# Tuning a minibinder against a fibronectin type-III domain

The target was a fibronectin type-III domain-containing protein from Clupeocephala, possibly just one domain of it.

Target sequence: MHGQPLYSSTVALEQSLARQIAARRCEVRRRTSPQFSEACQPGFFKAYAGNTNCSKCPPHCFSYGEGAAICRCETGFFRAERDPPSMACTRPPSSPRNLLFNLNDTSLILEWSPPSDTGGRRDLTYNVQCKRCGPEPDQCQFCEEELRYLPRQLGLTNATVTVMDFSAHANYTFEIESLNGVSEMSSFPHPVAIVTVSTDQGGEC

Starting binder, 75 residues: MIISFQYDPSEDDSDEARELIRRSLRKYGIGSSQYNLNIQESDNGIYVITLTLERDEDGKLKIVRVTITQRIARQ

The site centred on the target's L99–L103 strand, flanked by R97, N98, E111 and I194. The binder's first strand paired with it through backbone hydrogen bonds, and its first helix lay alongside. All structures and effects on binding here were a model's predictions, not measurements.

Changed residues are the binder's, and each variant was built from and compared with the incumbent, the best design up to that point.

## 1. S4G and F5L

In the first strand, S4 shared a backbone hydrogen bond with target F101 and rested against it, while F5 contacted target N98 and L100. The variant was predicted to bind much more strongly and became the incumbent.

G4 kept the backbone bond, L5 retained only L100, and binder I21 now reached L100 too. The smaller leucine may have let the helix settle closer, though the two changes were not separated.

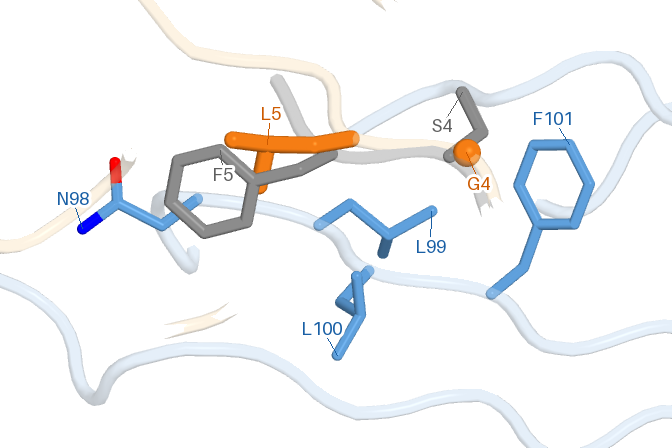
S4G and F5L beside target N98–F101, with old side chains gray, new ones orange and target residues blue. The close-ups each come from a single predicted structure, whose polar contacts are dashed; the text counts only contacts that most of the models share.

## 2. Q6R and R22E

Strand residue Q6 hydrogen-bonded to the backbones of target L99 and I194; helix residue R22 had no lasting target contact. The pair was expected to weaken binding and was dropped.

R6 kept both bonds and added packing against L99, while E22 stayed clear of the target. Binder I21 lost L100, but neither change could be singled out.

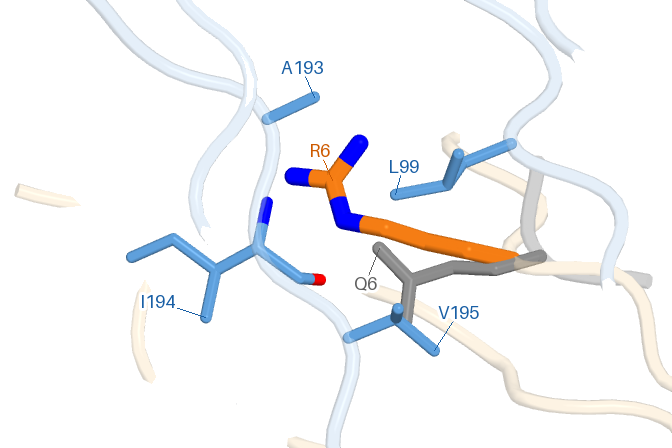
Q6R near target L99, A193 and I194.

## 3. Q6R

Here only Q6, the partner of target L99 and I194, was replaced. Predicted affinity fell sharply, and the incumbent stayed.

Both hydrogen bonds survived, and binder I21 again left target L100. The contacts explained little of so large a loss, which the accompanying R22E had apparently softened before.

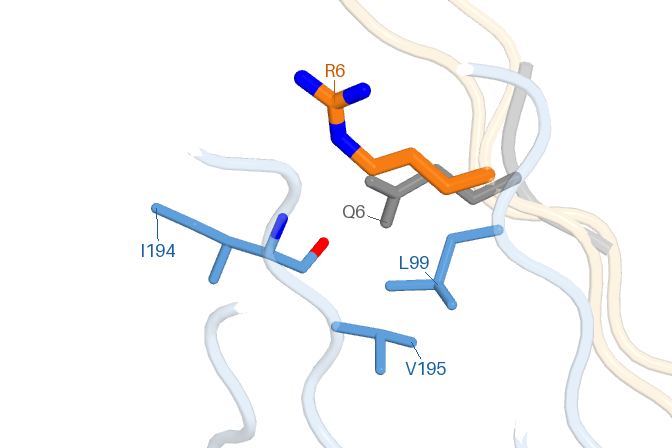
Q6R near target L99, I194 and V195.

## 4. A17E

Helix residue A17 grazed target N98. The variant was modelled as binding far less strongly and was discarded.

No reliable bound arrangement emerged. A longer, charged side chain probably did not fit where the helix approached N98.

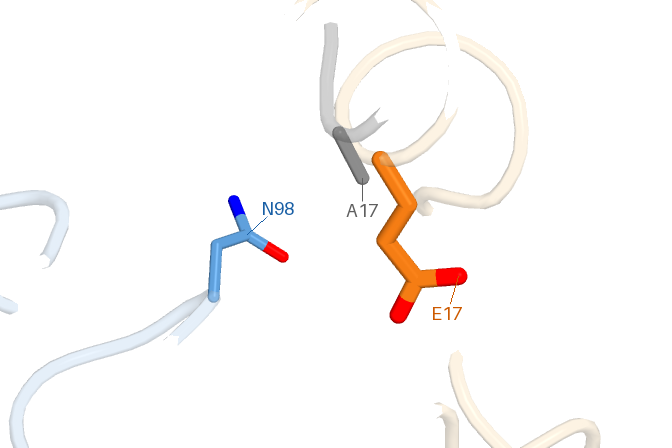
A17E beside target N98.

## 5. Y7V and I21L

Strand residue Y7 lay against target N98, and helix residue I21 against L100. These changes were expected to leave binding about as it was, so the incumbent stood.

V7 lost its contact and L21 only brushed L100. Binder L20 took up packing on L100 and K27 formed a salt bridge with target E111, perhaps compensating.

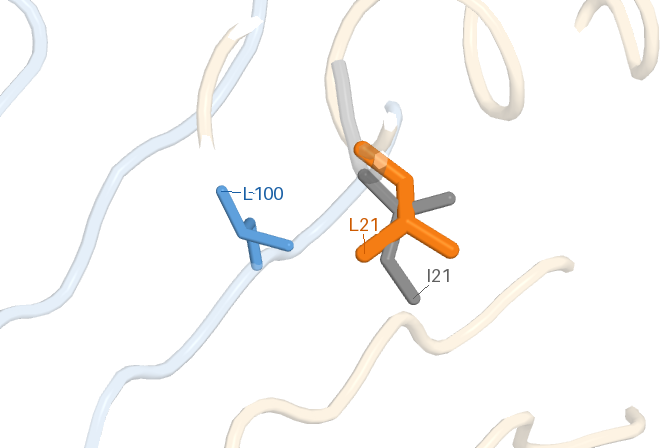
I21L beside target L100.

## 6. G4A and L5P

G4 hydrogen-bonded to the target's F101 backbone, and L5 covered L100. With both replaced, computed affinity dropped steeply, and neither change was kept.

The binder could not be placed with confidence. Proline was the likelier cause, since it lacks an amide hydrogen and distorts strands.

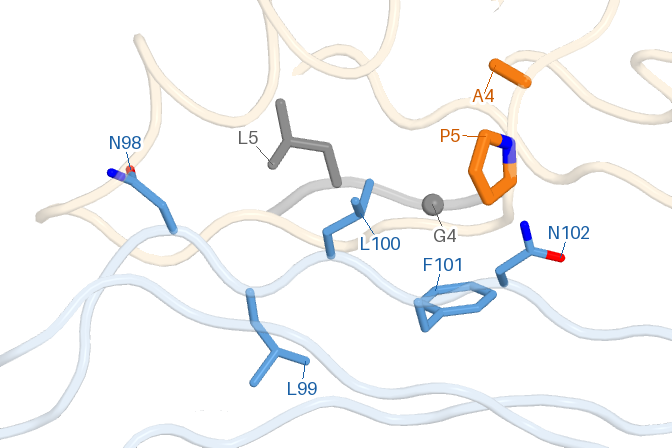
G4A and L5P, overlaid on the incumbent's pose, near target N98–N102.

## 7. G4K, D12S and I21P

G4 paired with target F101, loop residue D12 touched R97, and I21 met L100. Predicted binding was far weaker, and the variant was set aside.

Again no dependable complex formed. Proline could have broken the helix, or lysine crowded F101; the effects could not be disentangled.

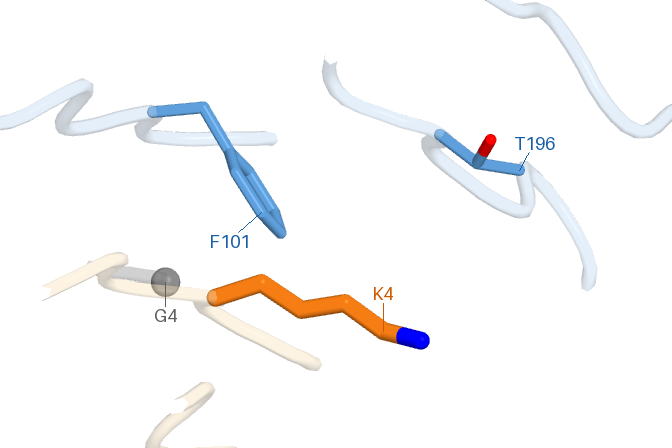
G4K, overlaid on the incumbent's pose, near target F101 and T196.

## 8. D12S, L20V and Q75R

D12 contacted target R97, helix residue L20 skimmed N98, L100 and S113, and terminal Q75 had no regular partner. The combination was expected to weaken binding and was not adopted.

S12 hydrogen-bonded to N98, V20 packed against N98 and L100, and R75 remained free. Binder M1 and I3 also gained contacts, while I21 lost L100. A longer contact list evidently did not ensure a better prediction.

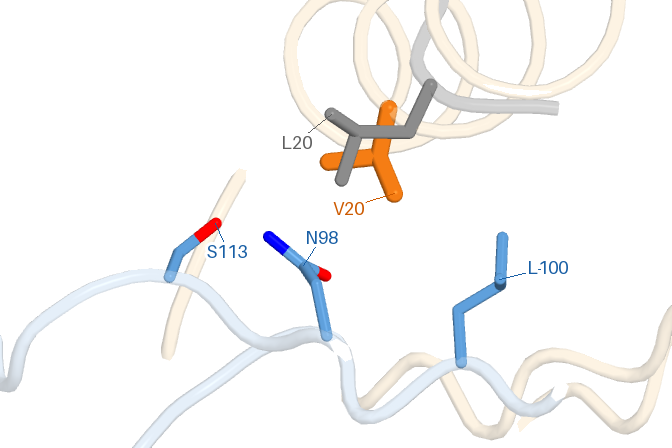
L20V near target N98, L100 and S113.

## 9. R18K

Helix residue R18 made no persistent target contact. With lysine there, predicted affinity increased, and this variant became the incumbent.

K18 kept the positive charge and also stayed off the target, so the contacts offered no explanation.

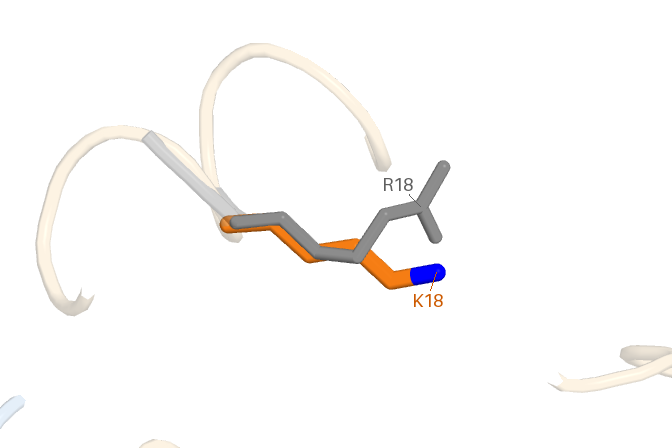
R18K, with no target residue close enough to draw.

## 10. I2A and D13T

Strand residue I2 packed against target F101 and L103 and shared a backbone bond with L103; loop residue D13 had no steady partner. The variant was computed to bind much less strongly and was rejected.

Its placement was unreliable. Alanine probably removed a hydrophobic anchor at the strand's end, although D13T may have contributed.

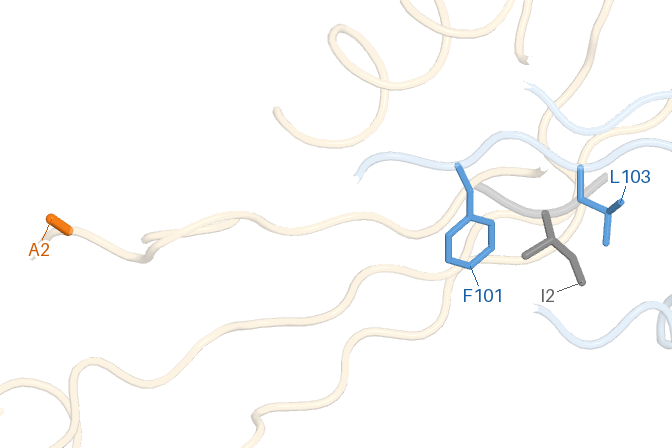
I2A, overlaid on the incumbent's pose, near target F101 and L103.

## 11. D8N, E11Q and R23L

Loop residues D8 and E11 lightly touched target N98 and R97, respectively, while helix residue R23 had no stable contact. The changes were expected to weaken binding greatly, and none was retained.

None of the new residues engaged the target. Binder A17 and I21 lost their packing, although L5 and D12 reached N98 and E16 formed a salt bridge with R97. Removing two negative charges near R97 may have been costly.

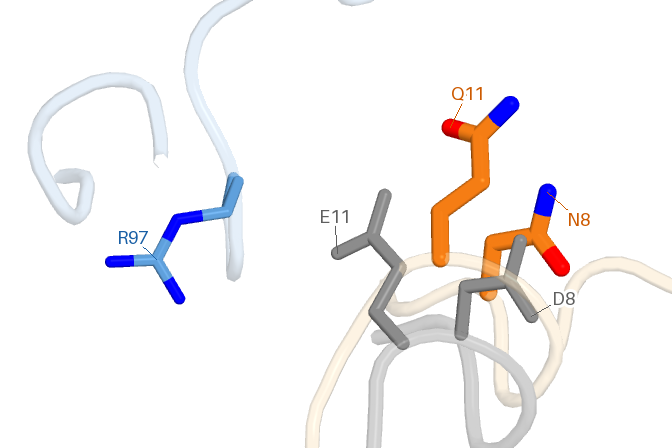
D8N and E11Q near target R97.

## 12. Q6R, D12T and S24A

Q6 bonded to target L99 and I194, D12 by now lacked a steady partner, and helix residue S24 grazed L100 and N102. Predicted affinity rose, and all three changes entered the new incumbent.

The binder shifted. R6 kept both bonds and met target A193, T12 packed against and hydrogen-bonded to N98, and A24 settled on L100. Binder L5, E11 and V48 gained contacts with N98, S116 and F101, respectively, while A17 and I21 lost theirs.

Nonpolar alanine plausibly suited L100, and threonine offered N98 both a hydroxyl and a methyl group. Since Q6R alone had fared badly, its effect seemed to depend on context.

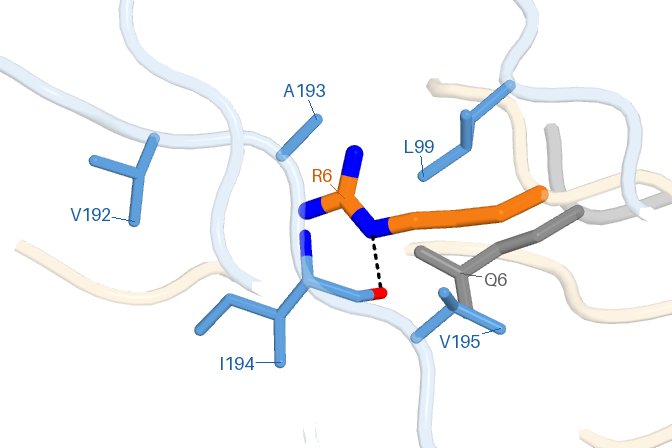
Q6R near target L99 and V192–V195.

## 13. G4S

G4 met target F101 through its backbone alone. The variant was predicted to bind about as strongly as the incumbent, which was retained.

S4 kept that bond and restored packing against F101. Binder T12 and E16 engaged target R97, while E11 left it and R6 lost A193 and I194. The tie hinted that F5L had driven the first gain, although the background now differed.

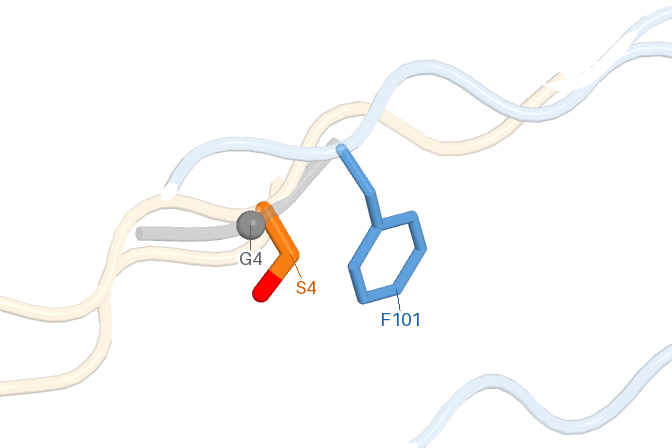
G4S beside target F101.

## 14. L20I

L20 rested against target N98. Isoleucine was expected to leave binding essentially unchanged and was not carried forward.

I20 made the same contact, suggesting that either isomer could fill this space.

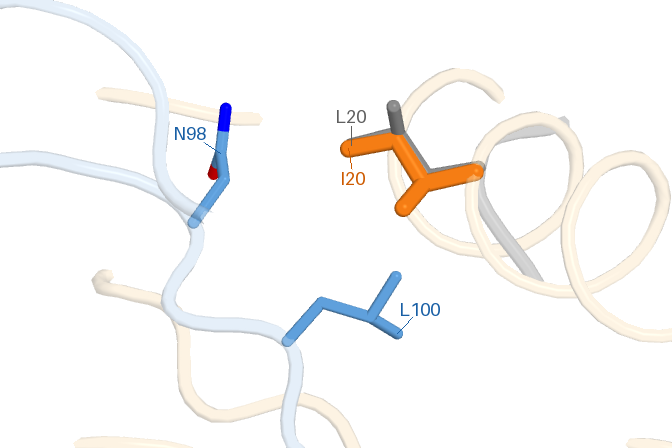
L20I near target N98 and L100.

## 15. R6Q and Y47I

R6 bonded to target L99 and I194 and touched A193; Y47, in the second strand, had no lasting target contact. Modelled affinity stayed about level, and the incumbent remained.

Q6 kept both bonds without touching A193, I47 stayed unengaged, and binder V48 lost F101. Arginine thus appeared dispensable, pointing toward D12T or S24A as the source of the earlier gain.

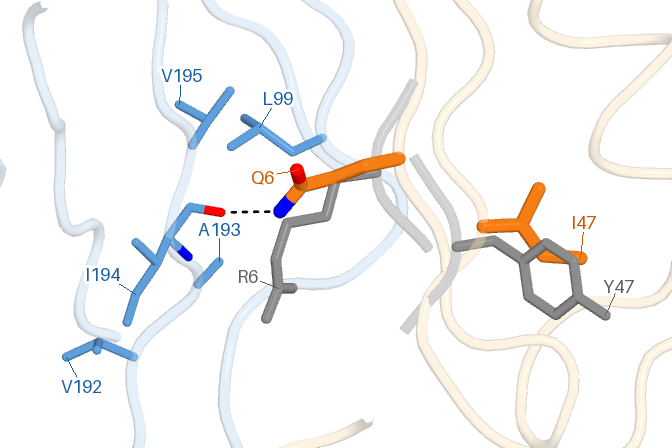
R6Q and Y47I, with target L99 and V192–V195 drawn.

## 16. K27I, Y28R and I49A

On the helix, K27 brushed target E111 and Y28 hydrogen-bonded to N102; second-strand I49 grazed F101. The variant was predicted to bind less strongly and was dropped.

I27 lost contact, R28 scarcely reached N102, and A49 still grazed F101. Losing the polar interactions was a plausible cause, as was weaker packing within the binder.

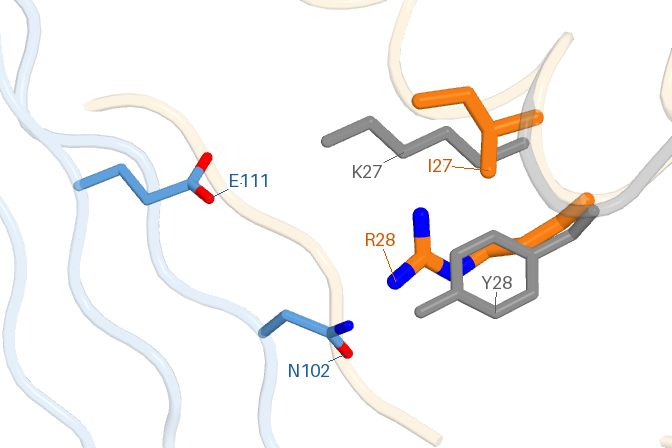
K27I and Y28R near target N102 and E111.

## 17. L5Q

L5 lay against target N98 and L100. This single change was expected to weaken binding severely and was rejected.

Q5 retained only L100, the binder shifted, and its E11 lost target R97 and S116. A polar amide probably made a poor partner for hydrophobic L100.

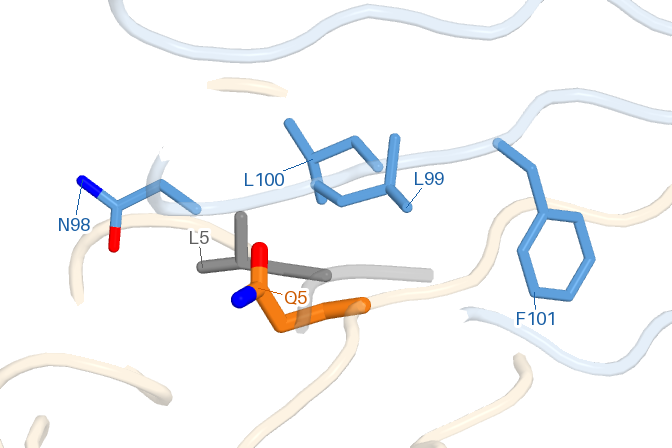
L5Q beside target N98–F101.

## What this target wants

The best design was variant 12, carrying S4G, F5L, Q6R, D12T, R18K and S24A. It had a confidently modelled interface and was predicted to bind far better than the start.

Final binder: MIIGLRYDPSETDSDEAKELIRRALRKYGIGSSQYNLNIQESDNGIYVITLTLERDEDGKLKIVRVTITQRIARQ

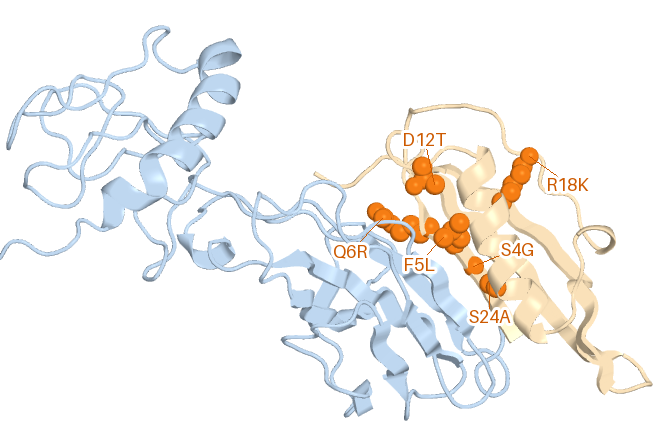
The final complex, with the target pale blue, the binder pale orange and side chains differing from the start as orange spheres.

The predictions favored an intact binder strand, with positions 2, 4 and 6 pairing with the backbone of target L103, F101 and L99. The clearest side-chain preference was leucine at 5, against target L100. Isoleucine suited position 2, glycine or serine suited 4, and glutamine or, in some backgrounds, arginine reached target I194 from 6.

Around that strand, the predictions favored small A17 and, less certainly, A24 against target L100, T12 at N98, Y28 at N102 and acidic residues near R97. Position 20 accepted leucine or isoleucine, and lysine was preferred at 18 for no visible reason.

They argued against glutamine at 5 and glutamate at 17. Combined changes also cautioned against proline in the contacting strand or helix, lysine at 4 and trimming I2.